Designing a minibinder against an Escherichia albertii AraC family regulator

Target, an AraC family transcriptional regulator, or possibly one domain of it: MRDLRYNLVVIQPFFFIAQDYLERHLSDPDLSIHDCAQKCGISTRYLQKLFQEQGTTVNKWIQNRRMENYKCALTDPLLAEKNITQIAYDCGFSDISNLSRKFKAENMVTPSEYRRTRLARLYLFNTNH

Starting binder, 84 residues: SEEELDKETQKKMDLLTKFFKFFIKDAKENGEYESEEELMEAASKLFVPDFKKLMKLAKKNPKLKRKIRREMKKLGISSKYFKQ

The binder's first helix lies across target Glu81 to Thr85 and the helical stretch from Ser112 to Leu124. The following loop meets target Thr110 to Glu113, and the second helix reaches target Glu113, Arg116 and Phe125. Every structure and binding effect described here is a computational prediction, with nothing measured. Each round makes a replacement in the best design so far.

1. Problem: Binder Glu29, in the first helix, hydrogen-bonds to target Asn83. What does removing its charge with Glu29→Gln do? Solution: Predicted binding is about the same. Glutamine keeps the hydrogen bond, which apparently needs no charge. The starting design stays.

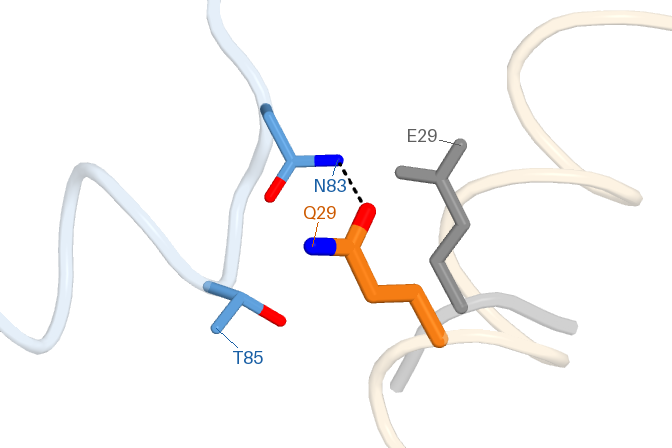
Glu29→Gln beside target Asn83 and Thr85, with the old side chain gray, the new one orange and target residues blue. In every panel, a dashed line is a polar contact in that particular model; the description keeps to bonds found in a majority of the models.

2. Problem: Binder Phe19, in the first helix, rests against target Tyr123 and Leu124. How does Phe19→Met fare? Solution: The modelled interaction gets stronger, and Met19 is carried forward. Methionine only grazes target Arg116. Elsewhere, binder Lys12 meets target Leu124, binder Tyr33 meets target Thr110, and binder Asp26 hydrogen-bonds to the backbone of target Ile84, while binder Lys18 loses its salt bridge to target Glu81. A flexible chain in place of the rigid ring may let the helix settle differently.

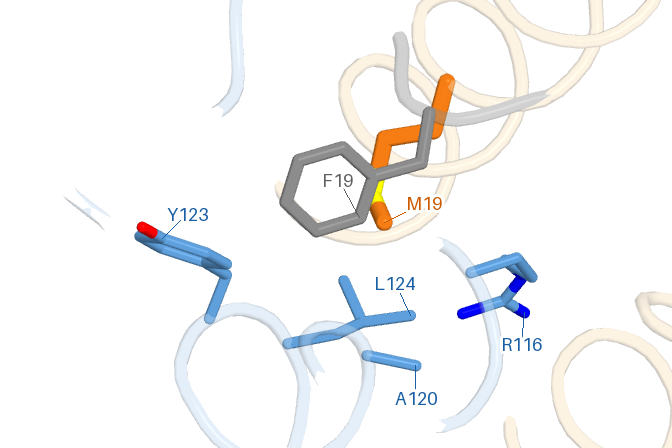
Phe19→Met with target Arg116, Ala120, Tyr123 and Leu124.

3. Problem: A helical turn along, binder Phe23 lies against target Ser112, Glu113 and Arg116. What follows when Phe23→Tyr adds a hydroxyl? Solution: The variant is predicted to bind worse, so Phe23 stays. Tyrosine touches the same residues, leaving the loss unexplained by contacts; its hydroxyl may be costly to bury.

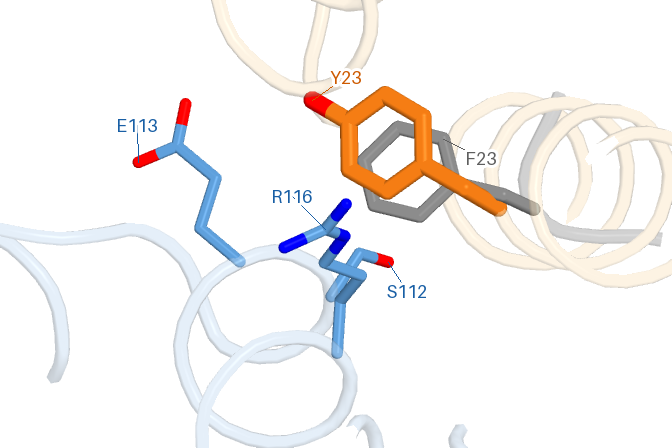
Phe23→Tyr with target Ser112, Glu113 and Arg116.

4. Problem: Those target neighbours of binder Phe23 are all polar. How does a small amide, Phe23→Asn, do among them? Solution: It is computed to be strongly unfavorable and is dropped. The binder can no longer be placed reliably on the target. Together with the tyrosine result, this suggests a need for a large, wholly nonpolar side chain, which can lie along the carbon portions of polar residues.

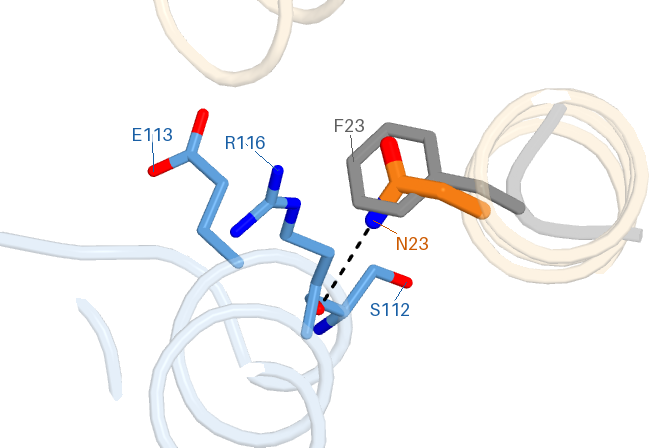
Phe23→Asn with target Ser112, Glu113 and Arg116.

5. Problem: Binder Lys12, in the first helix, now touches target Leu124 and Phe125. What does shortening it with Lys12→Ala do? Solution: The modelled interaction gets weaker, and Lys12 stays. Alanine makes no lasting contact, and binder Asp50, Lys53 and Leu54 all lose touch with target Phe125. Lysine's long chain may hold this end of the target against the second helix.

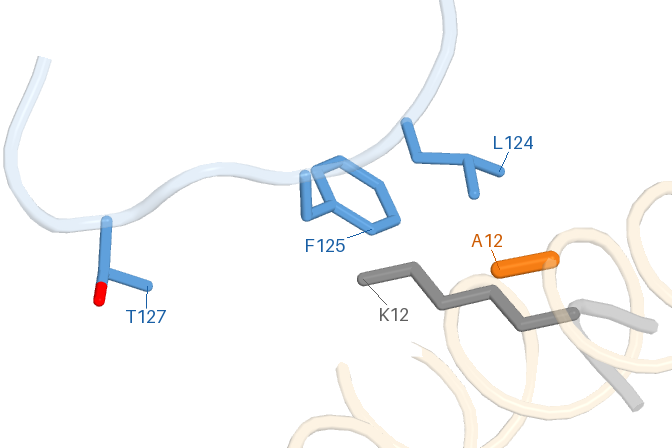
Lys12→Ala with target Leu124, Phe125 and Thr127.

6. Problem: In the best design so far, binder Glu29 only brushes target Asn83 and Thr85. What comes of Glu29→Ala? Solution: Predicted binding is essentially unchanged, and Glu29 remains. Alanine has no persistent target contact, so the glutamate's light touch seems to contribute little in this design.

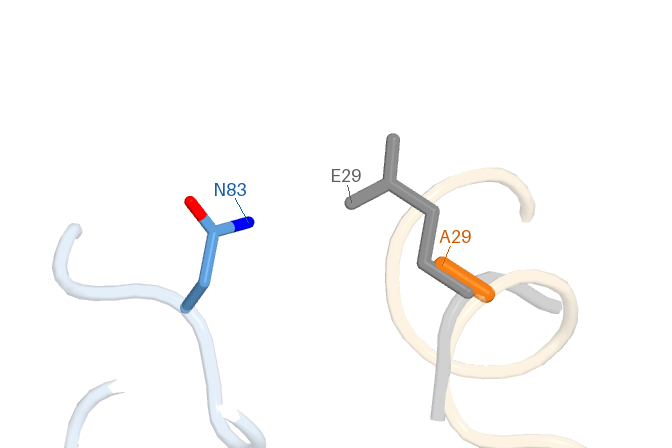
Glu29→Ala with target Asn83.

7. Problem: Binder Asn30, late in the first helix, touches target Ile84 and hydrogen-bonds to target Thr85 and Ser100. What happens with the similarly sized but nonpolar Asn30→Leu? Solution: The design is predicted to bind better, and Leu30 is carried forward. Leucine nestles against target Ile84 and Pro111. Binder Lys18 regains its salt bridge to target Glu81, and the backbone of binder Ala27 hydrogen-bonds to target Ser112, though the contacts that binder Asp26 and Tyr33 gained in round 2 disappear. Covering nonpolar surface probably outweighs hydrogen bonds that water can also supply.

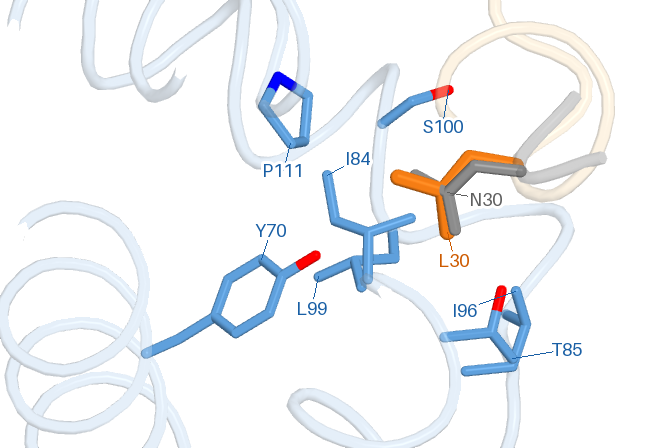
Asn30→Leu with target residues including Ile84, Thr85, Ser100 and Pro111.

8. Problem: Binder Leu16, in the first helix, contacts target Leu124. What does the bulkier Leu16→Phe do? Solution: It is computed to be roughly neutral, so Leu16 stays. The ring finds no stable partner, while binder Asp26 gains contact with target Ser112. Position 16 may simply be peripheral.

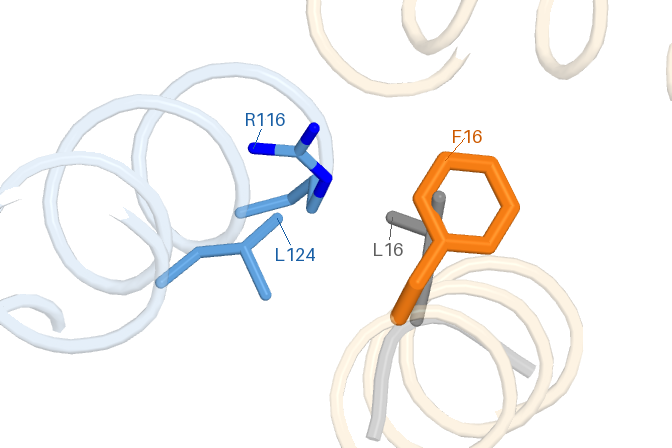
Leu16→Phe with target Arg116 and Leu124.

9. Problem: Binder Lys53, in the second helix, leans on target Phe125. How does the aromatic replacement Lys53→Tyr fare? Solution: The modelled interaction gets much weaker, and Lys53 is retained. Tyrosine still touches target Phe125, so the contacts do not explain the drop. Lysine's charge or flexibility may matter.

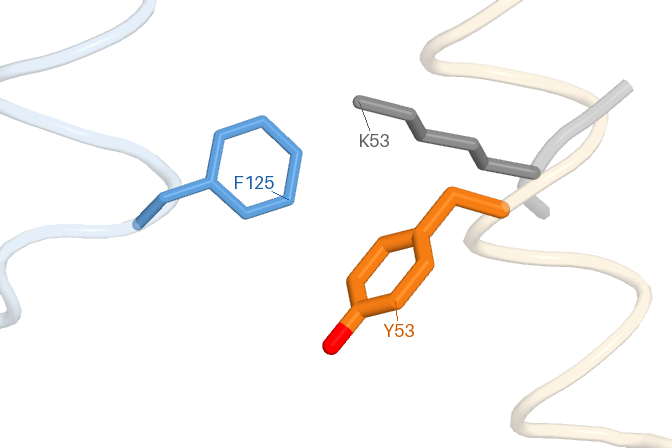
Lys53→Tyr with target Phe125.

10. Problem: Binder Tyr33, in the loop, hydrogen-bonds to target Glu113. What is the effect of Tyr33→Val? Solution: This variant is predicted to bind worse and is set aside. Valine makes no consistent target contact, probably because it is short and has no hydroxyl to offer the carboxylate.

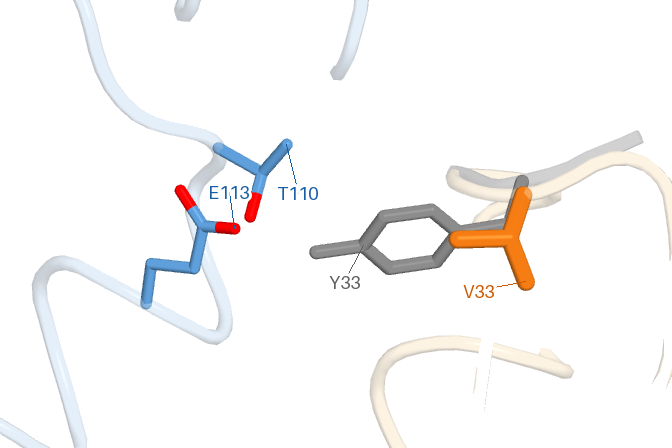
Tyr33→Val with target Thr110 and Glu113.

11. Problem: Binder Leu46, in the second helix, touches target Glu113, and its backbone hydrogen-bonds to target Arg116. What does the unbranched Leu46→Met do? Solution: The replacement is computed to be unfavorable, so Leu46 stays. Methionine touches both target residues, but the backbone hydrogen bond is gone. Leucine's branched shape may seat this helix better.

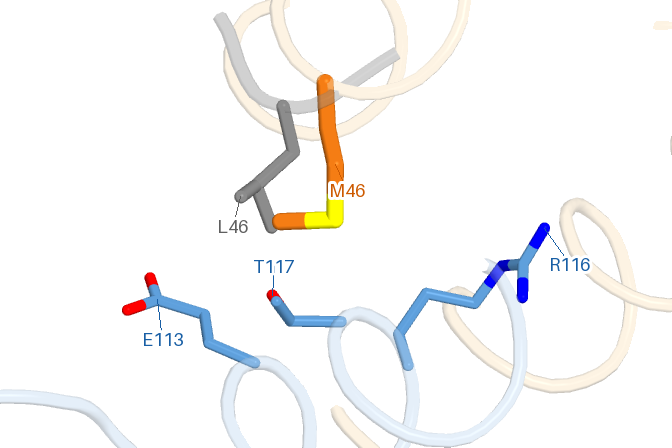
Leu46→Met with target Glu113, Arg116 and Thr117.

12. Problem: Binder Lys53 sits against target Phe125. What follows from reversing its charge with Lys53→Glu? Solution: The design is predicted to bind far worse, and Lys53 again stays. Glutamate loses hold of the target, and binder Phe47 parts from target Arg116, although binder Glu29 gains contact with target Asn83 and Ile84. Both replacements at position 53 remove a long, flexible, positive side chain, which may be what this spot needs.

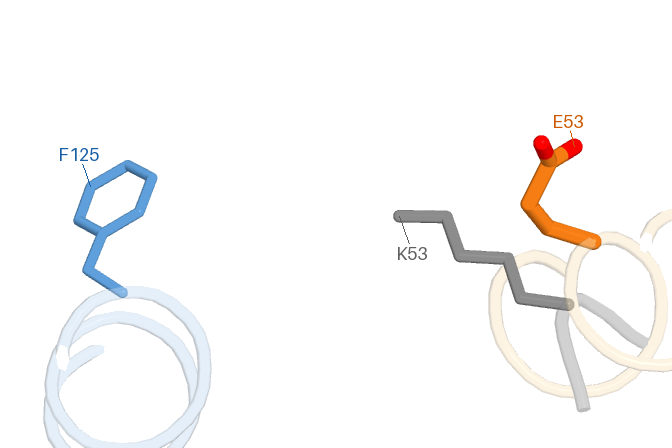
Lys53→Glu with target Phe125.

13. Problem: Binder Ala27, in the first helix, hydrogen-bonds through its backbone to target Ser112. How does the longer, polar Ala27→Gln fare? Solution: It is computed to be highly unfavorable, and Ala27 remains. No dependable bound arrangement emerges. Where the backbone comes this close to the target, there is probably too little room for glutamine.

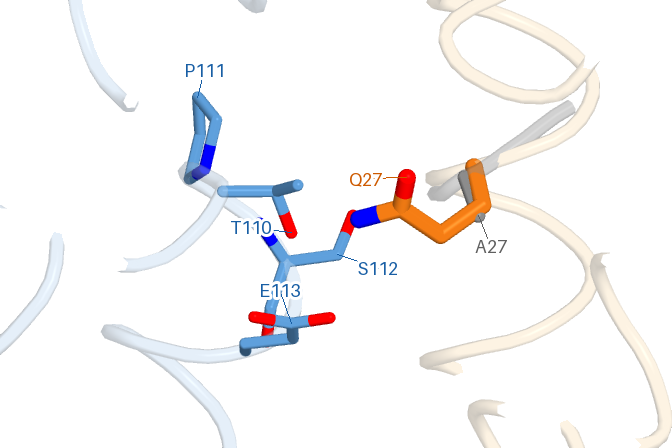
Ala27→Gln laid onto the earlier design's pose, with target Thr110, Pro111, Ser112 and Glu113.

14. Problem: Binder Glu29 now hydrogen-bonds to target Asn83 and Thr85. What does Glu29→Lys do? Solution: The modelled interaction gets far weaker, so Glu29 stays. The binder's placement becomes uncertain. Since glutamine and alanine are tolerated in earlier rounds, the added positive charge is a likelier cause than the lost negative one, though those rounds precede Leu30.

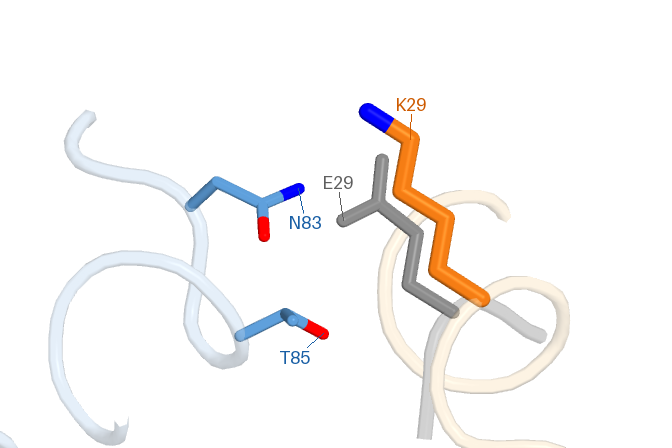
Glu29→Lys with target Asn83 and Thr85.

15. Problem: Binder Glu32, in the loop, touches and hydrogen-bonds to target Thr110 and Ser112, including the serine's backbone. What happens with Glu32→Gln? Solution: The variant is predicted to bind much worse and is discarded. Glutamine keeps those hydrogen bonds and rests against target Thr110 and Pro111, while binder Tyr33 gains a hydrogen bond to target Thr110. These contacts do not account for the loss; a charged carboxylate may accept stronger hydrogen bonds than an amide.

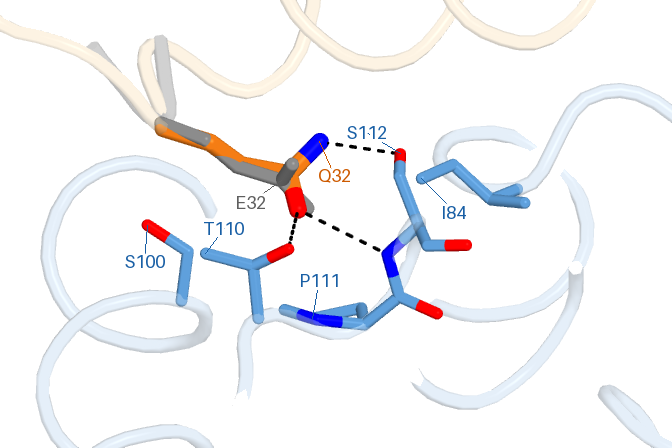
Glu32→Gln with target residues including Thr110, Pro111 and Ser112.

16. Problem: Binder Leu15, in the first helix, contacts target Tyr123 and Leu124. What does enlarging it with Leu15→Phe do? Solution: The replacement is computed to be favorable, and Phe15 is kept. The ring lies against target Leu119, Ala120 and Tyr123. Binder Asp26 also gains contact with target Ser112, including a hydrogen bond from its own backbone, and binder Glu29 meets target Ile84. The broader side chain probably covers the nonpolar patch more fully.

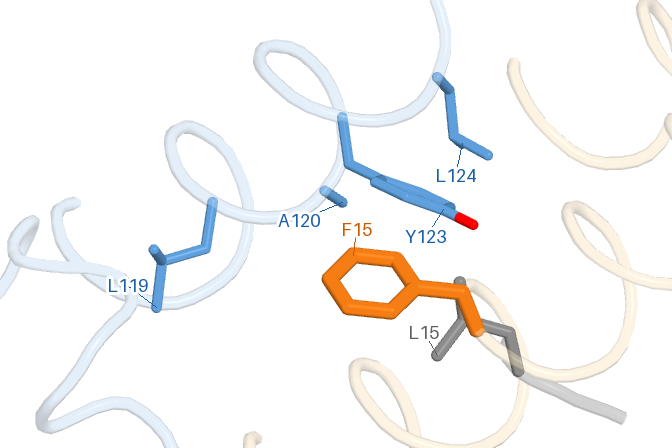
Leu15→Phe with target Leu119, Ala120, Tyr123 and Leu124.

The best design overall combines Phe19→Met, Asn30→Leu and Leu15→Phe. It is predicted to bind far better than the start, with a confidently modelled interface.

Final binder: SEEELDKETQKKMDFLTKMFKFFIKDAKELGEYESEEELMEAASKLFVPDFKKLMKLAKKNPKLKRKIRREMKKLGISSKYFKQ

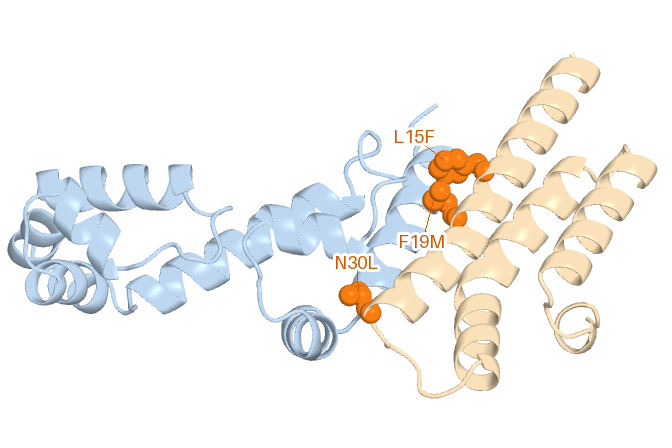
The final complex, with the target pale blue, the binder pale orange and side chains that differ from the start as orange spheres.

Against this target, the predictions favor a nonpolar face on the binder's first helix: Phe15 and flexible Met19 over target Leu119 and Ala120, Phe23 against target Ser112, Glu113 and Arg116, and Leu30 against target Ile84 and Pro111. Binder position 27 appears to need a small residue, while position 16 accepts leucine or phenylalanine.

Around that face, they favor binder Glu32 at target Thr110 and Ser112, tyrosine at binder position 33, leucine at 46, and lysines at 12 and 53 beside target Leu124 and Phe125. The final model also has salt bridges, untested by replacement, from binder Lys18 to target Glu81, binder Asp26 to target Arg115 and Arg116, and binder Asp50 to target Arg121.

On the binder, the predictions argue against polar groups at 23, bulk at 27, positive charge at 29, a neutral amide at 32, short side chains at 12 or 33, methionine at 46, and tyrosine or glutamate at 53.